The target was the chaperone NapD from Acanthopleuribacteraceae.

Target sequence: MPIKSYLAFPKPGRYPHMLSALEQCDGLELYPSENRELAVVVTDSATSEQEQSLETELAGIEDIQCLAMVFGHAEPTSMEV

Starting antibody Fv, numbered sequentially along each chain: VH: QVQLVQSGGEVKKPGASVKVSCKASGYTSDVGSISWVRQAPGQGLEWMGWIYPDNRKTKYAQKVQGRVSMTIDTHTSTANMELRSLRSDDTAVYYCAKLEYLFYGPRLLSKSIVWGQGTTVTVSS VL: DVVMTQSPLSLPVTLGQPASISCRSSQSSESIFDNKKLSWFQQRPGQSPRRLIYKVSNRESGVPDRFSGSGSGTDFTLKISRVEAEDVGVYYCMQKIKGTYTFGGGTKVEIK

Backbone model:
């Protein structure tokens, strides 16, 4: 399945709660910003069913104000450093 | 910094219920899960479940699903684990553990786990 | 259901010598990220457990650098480069899969 990257922006006052909720999710890696209340979310699912389940779970996280897909590499790829 | 203080040991008969409490002393937040882990005499650790203080969402281990309830009282900073329909093989030390997040401004500095001292529950006829 | 199998069950070690503990998961994770949700815990005699290692190889704050973790897929290892007297206790691996946690059966480290 394609690797996807997002910027997750919390609702006001909810950054710690957003990070905690994202860490509960399977099939993703979380990279909190060091100087802003935002985090990079990288997803990798083994099957389409798992990908759909993860996307539904992410959409259900009330602590997220905005989840914006990042297209800096044009196609779904890992945002490796 | 944060300490988790658990309720005292209990002796119960089969078929009864037990409630183990876990009270945070010192500053703690509603961020991070509280887990319950038990250890039968001479045995290894067994995860029982977790609860998130913020939204009260729970997840229970399959082995205890249907018999366990985990709750949190935010006014007293106390987590509770109730185990119903006790059997002799529920005899164990029950631990609570809380994941704590440490921030400096917007920066997440660390995550750590704080453990309670354990509560011995003995189930015997 | 996930089973975490540790070996050895008992590990007598001479002070100052290395120790190595293995952990095998019965189930491969379905994501590359979930294979890395493996932790190591230490329980000294009469004490509550504490976490030593998280995400396979990351040492908790305050854990001596003689402890190291490694592994991938279903096979993981905790190493103690030079065993000290305070390292006596039982060591557990633990993996998170699908929101649940499973401990290994434990490895008792003792000084011979």
């Amino acid at each position: 399945m394609p690797i996807k990257s997002y910027l997750a922006f919390p609702k006001p006052g909810r950054y710690p709660h957003m990070l905690s909720a994202l860490e509960q999710c399977d099939g993703l890696e979380l990279y909190p910003s060091e100087n802003r209340e935002l985090a990079v979310v990288v997803t990798d699912s083994a099957t389409s069913e798992q990908e759909q389940s993860l996307e539904t779970e992410l959409a259900g996280i009330e602590d997220i104000q905005c989840l914006a897909m990042v297209f800096g590499h044009a196609e779904p790829t890992s945002m490796e450093v | 910094q944060v300490q988790l203080v658990q309720s005292g040991g209990e002796v119960k008969k089969p078929g009864a219920s037990v409630k183990v409490s876990c009270k945070a002393s010192g500053y703690t937040s509603d961020v991070g899960s509280i887990s319950w882990v038990r250890q039968a005499p001479g045995q290894g650790l067994e995860w029982m479940g977790w609860i998130y203080p913020d939204n009260r969402k729970t997840k229970y281990a399959q082995k205890v699903q249907g018999r366990v309830s985990m709750t949190i009282d935010t006014h007293t900073s106390t987590a509770n684990m109730e185990l119903r329909s006790l059997r002799s093989d529920d005899t164990a030390v029950y631990y609570c553990a809380k994941l704590e997040y440490l921030f400096y401004g917007p920066r997440l500095l660390s995550k750590s786990i704080v453990w309670g001292q354990g509560t011995t529950v003995t189930v015997s006829s | 259901d996930v089973v975490m199998t540790q070996s050895p069950l008992s590990l007598p070690v001479t002070l100052g010598q290395p120790a190595s503990i293995s952990c095998r998961s019965s189930q491969s994770s379905e994501s590359i990220f979930d294979n890395k949700k493996l932790s190591w815990f230490q329980q000294r005699p009469g004490q509550s457990p504490r976490r030593l290692i998280y995400k396979v190889s990351n040492r908790e704050s305050g854990v001596p650098d003689r402890f190291s973790g490694s592994g991938s897929g279903t096979d993981f290892t905790l190493k103690i480069s030079r065993v000290e007297a305070e390292d006596v206790g039982v060591y557990y691996c633990m993996q998170k899969i699908k929101g649940t946690y499973t401990f290994g059966g434990g490895t008792k480290v003792e000084i011979k």

All structures and binding effects described here came from computational prediction, and none was measured.

The first design combined heavy-chain N55S and K111Q with light-chain E30Q, and scored level with the starting antibody. Heavy-chain Gln111, in CDR-H3, lost the lysine's salt bridge to target Glu23, and position 55 made no lasting contact either way. In light-chain CDR-L1, Gln30 traded a hydrogen bond to target Gln50 for a backbone one to target Ala46. Gains and losses may have cancelled, and the starting antibody remained the parent.

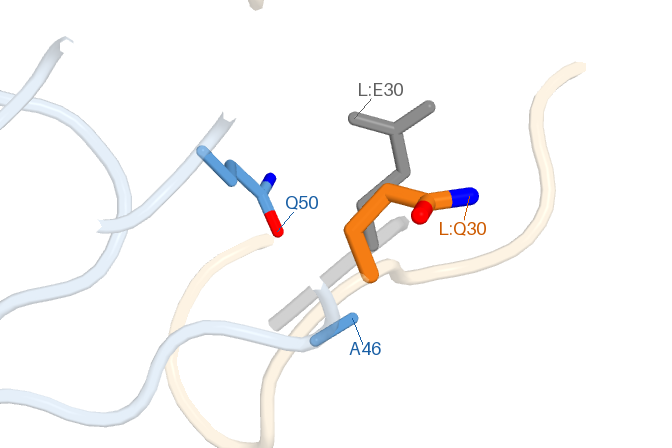
Light-chain E30Q near target Ala46 and Gln50, with the old side chain gray, the new one orange and target residues blue. The close-ups each come from a single predicted structure, whose polar contacts are dashed; the text follows the consensus of the predictions, so the two can differ.

Light-chain E30Q, K96R, K98Y and Y101S together were expected to give a stronger binder. In CDR-L3, Lys98 had offered only a backbone hydrogen bond to target Asp26. Tyrosine kept it, laid its ring against Asp26 and target Gln50, and hydrogen-bonded to the latter. Light-chain Arg96 rested on target Gln24, replacing the lysine's bonds to the target backbone, while light-chain Gln30 only grazed the surface and Ser101 stayed clear. The added packing may have helped, though no mutation was isolated. This design became the parent.

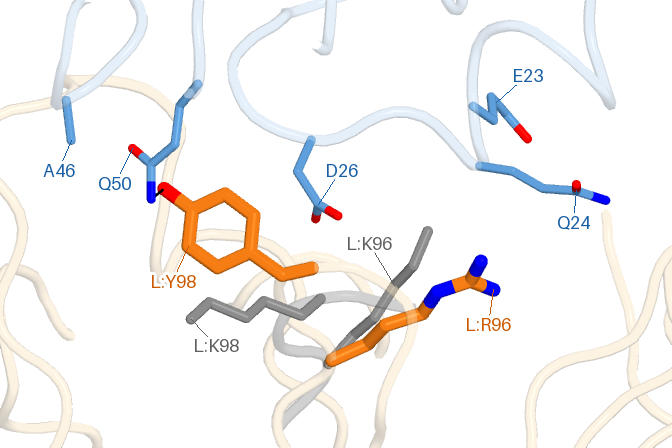
Light-chain K98Y and K96R with target Glu23, Gln24, Asp26 and Gln50.

Heavy-chain D30G, S33F and W50M scored far below the parent, and the complex could not be placed reliably. Heavy-chain Asp30 had hydrogen-bonded to target His17, which a glycine side chain cannot do. Heavy-chain Ser33 and Trp50 had both brushed target Gln24, so moving bulk between them may have disturbed the fit against that helix.

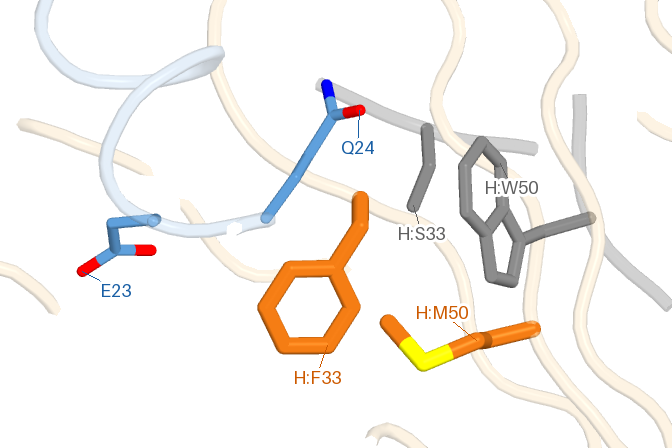
Heavy-chain S33F and W50M beside target Glu23 and Gln24.

With heavy-chain S33Y and light-chain S31A and K37R, predicted affinity was lower. The new tyrosine leaned on target Gln24, but light-chain Ala31 lacked the hydroxyl to keep serine's bond to the target Asp44 backbone. Light-chain Arg37 added a bond to the target Leu28 backbone while giving up a salt bridge to target Asp26. Light-chain Tyr98 also lost its hold on target Gln50, and these losses apparently outweighed the gains.

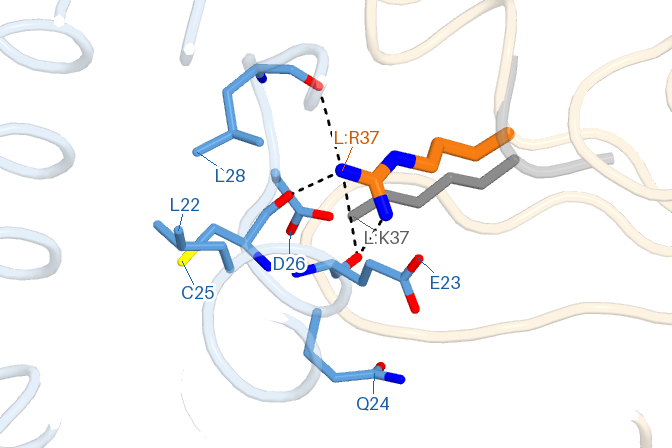
Light-chain K37R among target Glu23, Cys25, Asp26 and Leu28.

Heavy-chain Y52L, P106W and K111H were expected to hurt. In CDR-H3, Trp106 covered the target loop from Glu34 to Glu37, where proline had touched only Asn35 and Arg36. However, heavy-chain His111 lost the salt bridge to target Glu23, and heavy-chain Leu52 exchanged the tyrosine's contacts with target His17 and Ser20 for packing on Gln24. Wider loop coverage was not enough in this combination.

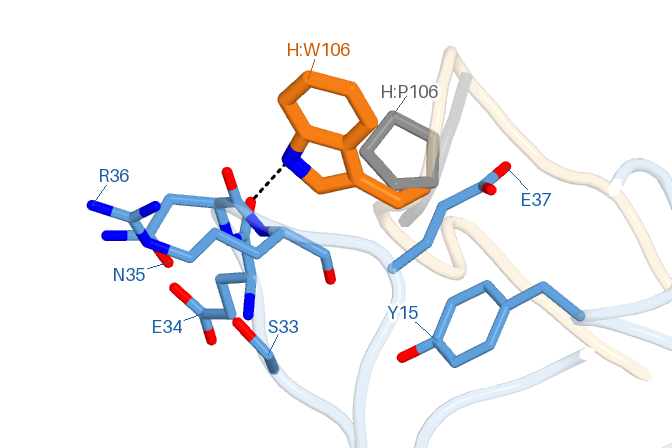
Heavy-chain P106W against the target loop from Glu34 to Glu37.

Light-chain S31T, F33S and Y98S made an expected weaker binder. Phe33, in CDR-L1, had spread across target Gly27, Leu28, Glu29, Val42, Thr43 and Asp44. Serine bonded to the Leu28 backbone but covered only the Gly27 end of that patch. Light-chain Thr31 lost the bond to the target Asp44 backbone, and light-chain Ser98 scarcely reached target Asp26. Removing two aromatic rings probably left too little surface buried.

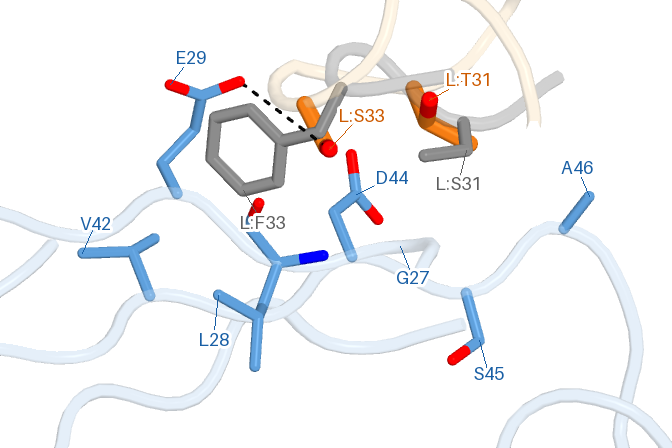
Light-chain F33S and S31T with target Gly27, Leu28, Val42 and Asp44.

Heavy-chain Y52D with light-chain Y98K left predicted affinity essentially unchanged. The short aspartate in CDR-H2 dropped the contacts with target His17 and Ser20, and light-chain Lys98 kept only the backbone bond to target Asp26. Light-chain Gln30 took over hydrogen bonding to target Gln50, perhaps compensating. Neither tyrosine appeared essential, and the parent was retained.

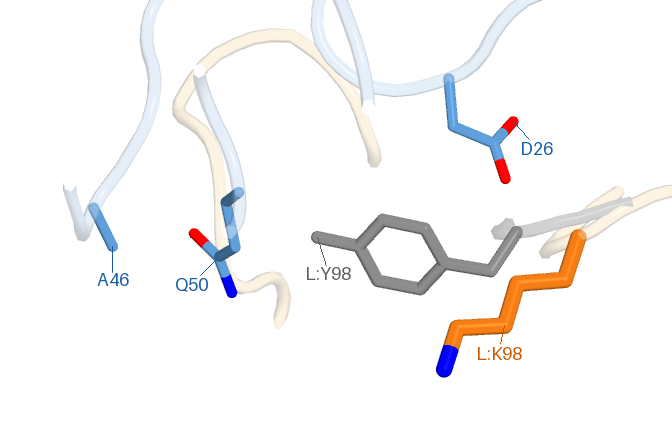
Light-chain Y98K near target Asp26, Ala46 and Gln50.

Heavy-chain D54Q and K111N with light-chain K37R also scored alongside the parent and were not kept. Heavy-chain Gln54 gave up a salt bridge to target Arg14, but turned an unfavorable charge pairing with target Asp63 into a hydrogen bond. Heavy-chain Asn111 let go of target Glu23, while light-chain Arg37 and Lys55 formed salt bridges to it. That glutamate seemed able to accept a positive partner from either chain.

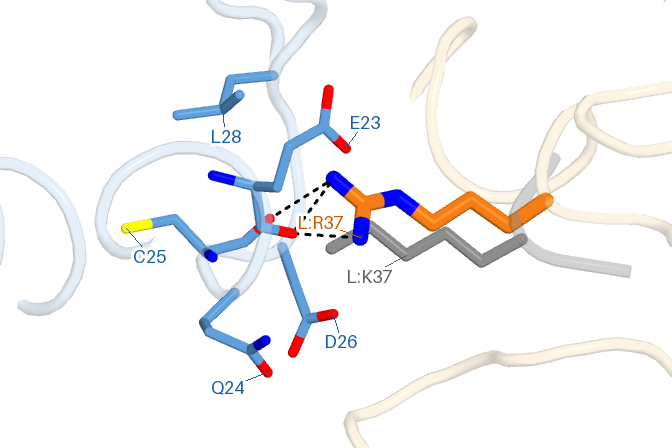
Light-chain K37R with target Glu23, Cys25 and Asp26.

Predicted affinity was lower after light-chain F33N and I97R. Asparagine hydrogen-bonded to the target Val42 backbone, but its packing shrank to target Leu28 and Glu29. Light-chain position 97 lost only a glancing contact with target Asp26, making the missing ring the likelier cause. As with serine, a new polar bond did not seem to replace broad coverage of the target's strands.

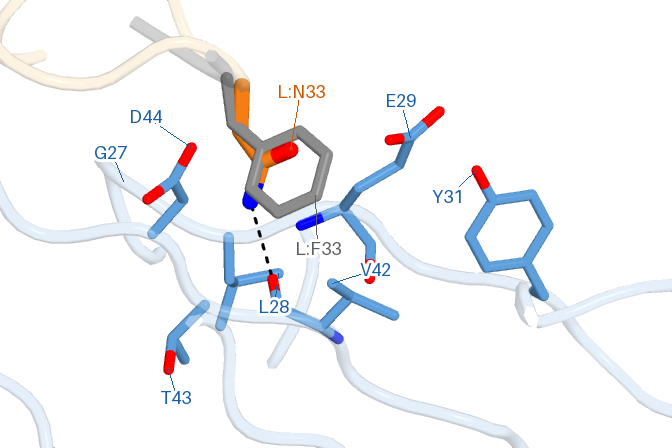
Light-chain F33N over target Leu28, Glu29 and Val42.

Heavy-chain V31S with light-chain S31V and F33L was expected to be a much weaker binder. Heavy-chain Ser31 stayed against target Pro16 and His17 and added a backbone bond to target Ser20. Light-chain Leu33 covered most of the phenylalanine's patch, missing target Val42, while light-chain Val31 lost the bond to target Asp44 and the packing on Ser45 and Ala46. Loosening two nearby CDR-L1 anchors at once may explain the size of the drop.

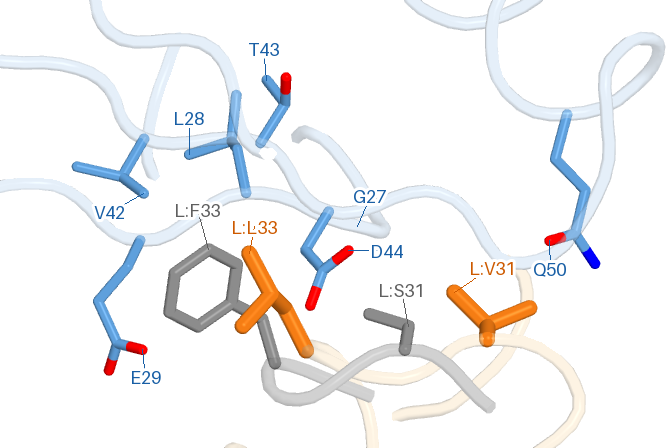
Light-chain F33L and S31V with target Leu28, Val42, Asp44 and Gln50.

Heavy-chain G32T and D54F plus light-chain F33M fell far below the parent in score, with no dependable binding geometry. Heavy-chain Gly32 had bonded through its backbone to target Ser20, an approach that branched threonine might obstruct. The design also removed the acid paired with target Arg14 and the ring over the target's strands, so the blame could not be divided.

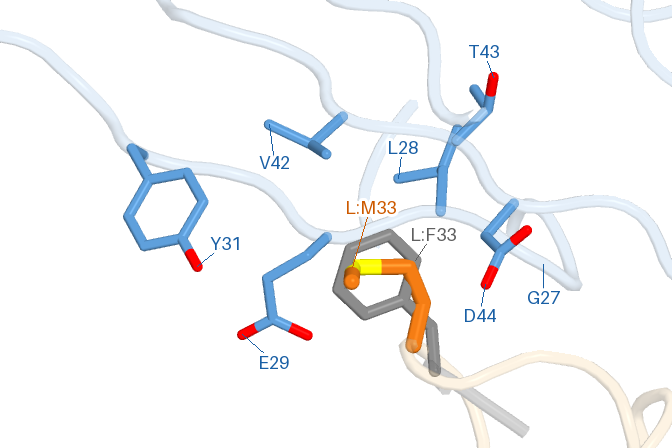
Light-chain F33M near target Gly27 to Glu29 and Val42 to Asp44.

Heavy-chain Y52D with light-chain K37R and Y54V was expected to help. Light-chain Arg37 kept the lysine's bonds to the target Glu23 and Cys25 backbones, added one to Leu28, and moved its salt bridge from Asp26 to Glu23. A guanidinium group suits such a cluster of oxygen acceptors. Neither heavy-chain Asp52 nor light-chain framework Val54 held a lasting contact. Because K37R and Y52D had each appeared before without a gain, the benefit could only be assigned to the combination, which became the parent.

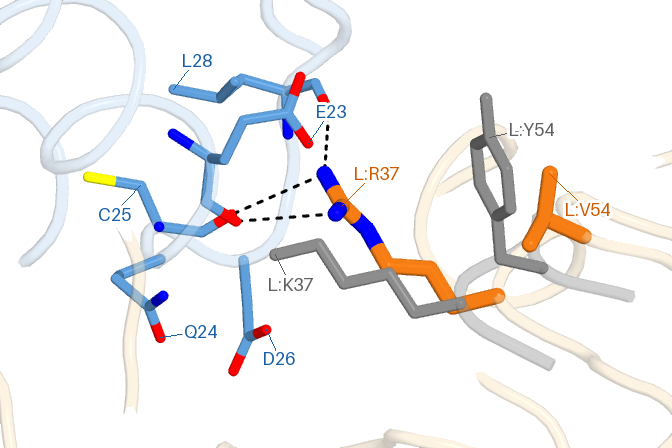
Light-chain K37R and Y54V, shown with target Glu23, Cys25, Asp26 and Leu28.

Predicted affinity was far lower with heavy-chain Y101L and P106W and light-chain F33S, and the binding orientation became uncertain. Heavy-chain Tyr101 had rested on target Ser20, and heavy-chain Pro106 on target Asn35 and Arg36. Reshaping both CDR-H3 contacts while removing the broad light-chain Phe33 contact probably undermined both chains' footing.

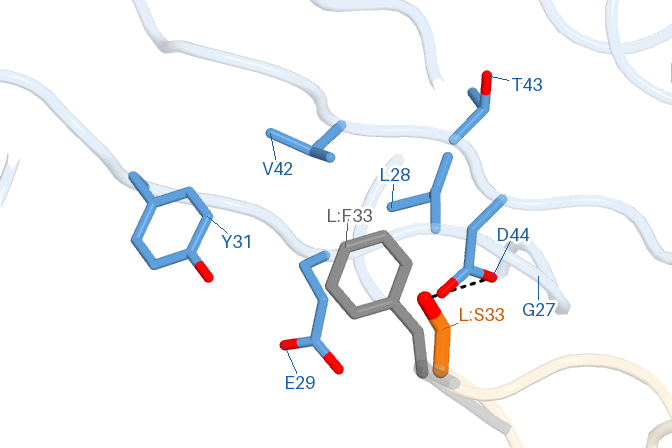
Light-chain F33S beside target Leu28, Glu29, Val42 and Asp44.

Heavy-chain K111H with light-chain R37K and Y98H was expected to hurt badly. Heavy-chain His111 and light-chain Lys37 both lost salt bridges to target Glu23, and the lysine no longer reached the target Leu28 backbone. Light-chain His98 gained a backbone bond to target Asp26, and light-chain Lys55 paired with Glu23. Those gains apparently could not replace both original partners of that glutamate.

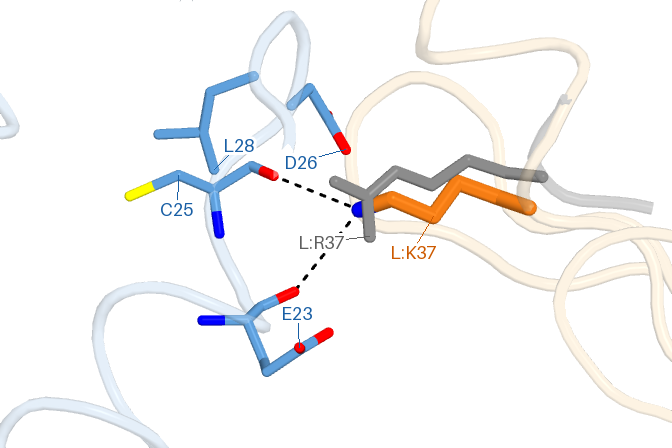
Light-chain R37K with target Glu23, Cys25, Asp26 and Leu28.

Heavy-chain P106E and light-chain S29D scored well below the parent. The glutamate abandoned proline's packing on target Asn35 and Arg36 and sat close to target Glu37, suggesting charge repulsion. Light-chain position 29 had no lasting contact before or after, though a further acid may be unwelcome near this acidic surface. Light-chain Arg37 also lost its salt bridge to target Glu23.

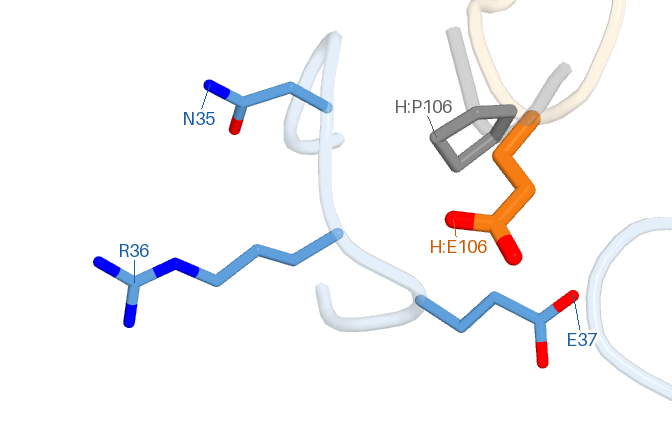
Heavy-chain P106E near target Asn35, Arg36 and Glu37.

Heavy-chain V31L, S33G and Y101K with light-chain R37D gave an expected much weaker binder, without a trustworthy modelled complex. The charge reversal put an acid where arginine had engaged target Glu23 and nearby backbone oxygens, a likely mismatch. The heavy-chain mutations also altered the valine on target Pro16 and His17 and the tyrosine on target Ser20, and any of them could have contributed.

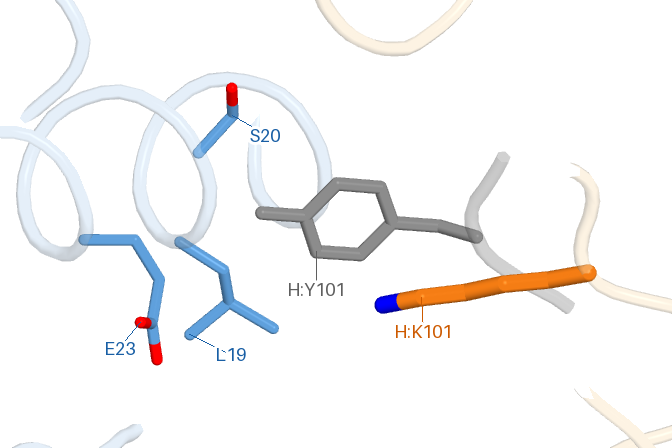
Heavy-chain Y101K, overlaid on the parent's pose, near target Leu19, Ser20 and Glu23.

Predicted affinity was higher with heavy-chain N55S and P106I. Isoleucine kept proline's packing on target Asn35 and Arg36 and extended it to Glu37, without glutamate's charge or tryptophan's bulk. Heavy-chain Ser55 stayed off the target, so Ile106 was the more plausible contributor, though it was not tested alone. Light-chain Ser31 also settled against target Ser45 and Ala46. This design became the parent.

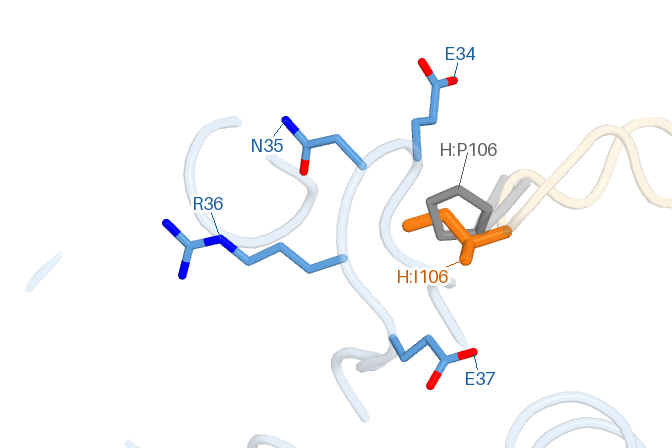
Heavy-chain P106I against target Asn35, Arg36 and Glu37.

Heavy-chain G32L and D52T with light-chain S29L and Q30V scored far below that parent. Heavy-chain Leu32 lost glycine's backbone bond to target Ser20, and neighboring contacts with target Pro16 and His17 disappeared, suggesting that the larger residue displaced CDR-H1. Heavy-chain Thr52 merely touched target Gln24, where aspartate had by now formed a hydrogen bond. Light-chain Val30 preserved packing on target Ala46, while light-chain Leu29 made no lasting contact.

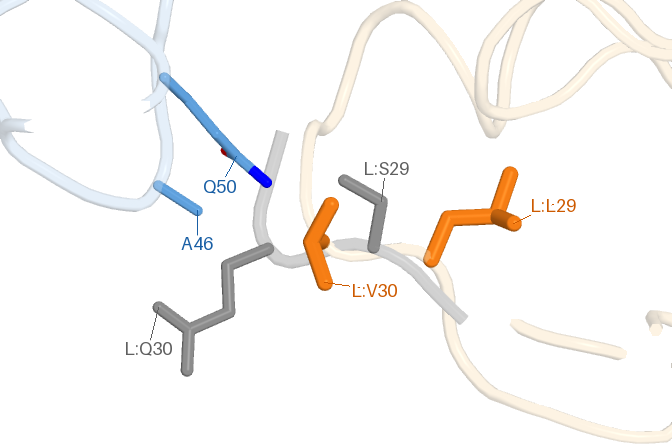
Light-chain Q30V and S29L near target Ala46 and Gln50.

The best design carried heavy-chain Y52D, N55S and P106I and light-chain E30Q, K37R, Y54V, K96R, K98Y and Y101S. Its interface was confidently modelled, and its predicted affinity was far higher than the starting antibody's.

Final sequence: VH: QVQLVQSGGEVKKPGASVKVSCKASGYTSDVGSISWVRQAPGQGLEWMGWIDPDSRKTKYAQKVQGRVSMTIDTHTSTANMELRSLRSDDTAVYYCAKLEYLFYGIRLLSKSIVWGQGTTVTVSS VL: DVVMTQSPLSLPVTLGQPASISCRSSQSSQSIFDNKRLSWFQQRPGQSPRRLIVKVSNRESGVPDRFSGSGSGTDFTLKISRVEAEDVGVYYCMQRIYGTSTFGGGTKVEIK

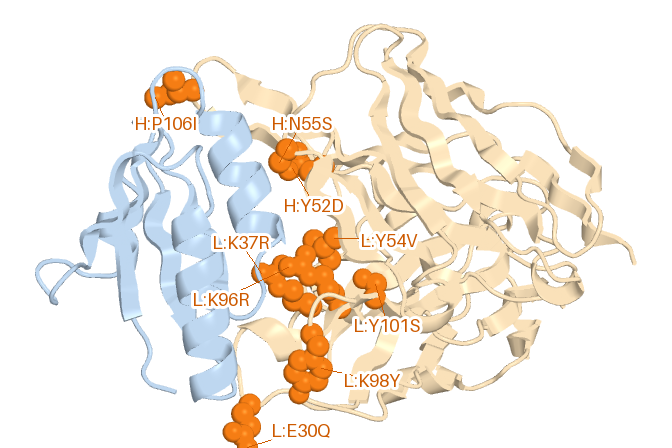
The final complex, with the target pale blue, the binder pale orange and side chains changed from the start as orange spheres.

On the light chain, the predictions favored the Phe33 ring across the target's strands and the Ser31 hydroxyl at the target Asp44 backbone. Every design replacing either scored lower, although always alongside other mutations. Target Glu23 to Leu28 suited positively charged hydrogen-bond donors, supplied by light-chain Arg37 and Arg96 and heavy-chain Lys111, while light-chain Lys55 paired with target Glu29.

On the heavy chain, the predictions favored side-chain-free Gly32 and aromatic Tyr101 against target Ser20, with Asp30, Val31 and the unvaried Phe103 along the same helix. A medium-sized hydrophobic residue at heavy-chain 106 best suited the target loop from Asn35 to Glu37. Heavy-chain 52 and light-chain 98 were more forgiving. The changes to avoid were acids facing target Glu23 or Glu37, added bulk at heavy-chain 32 or 33, and trading broad aromatic packing for a lone hydrogen bond.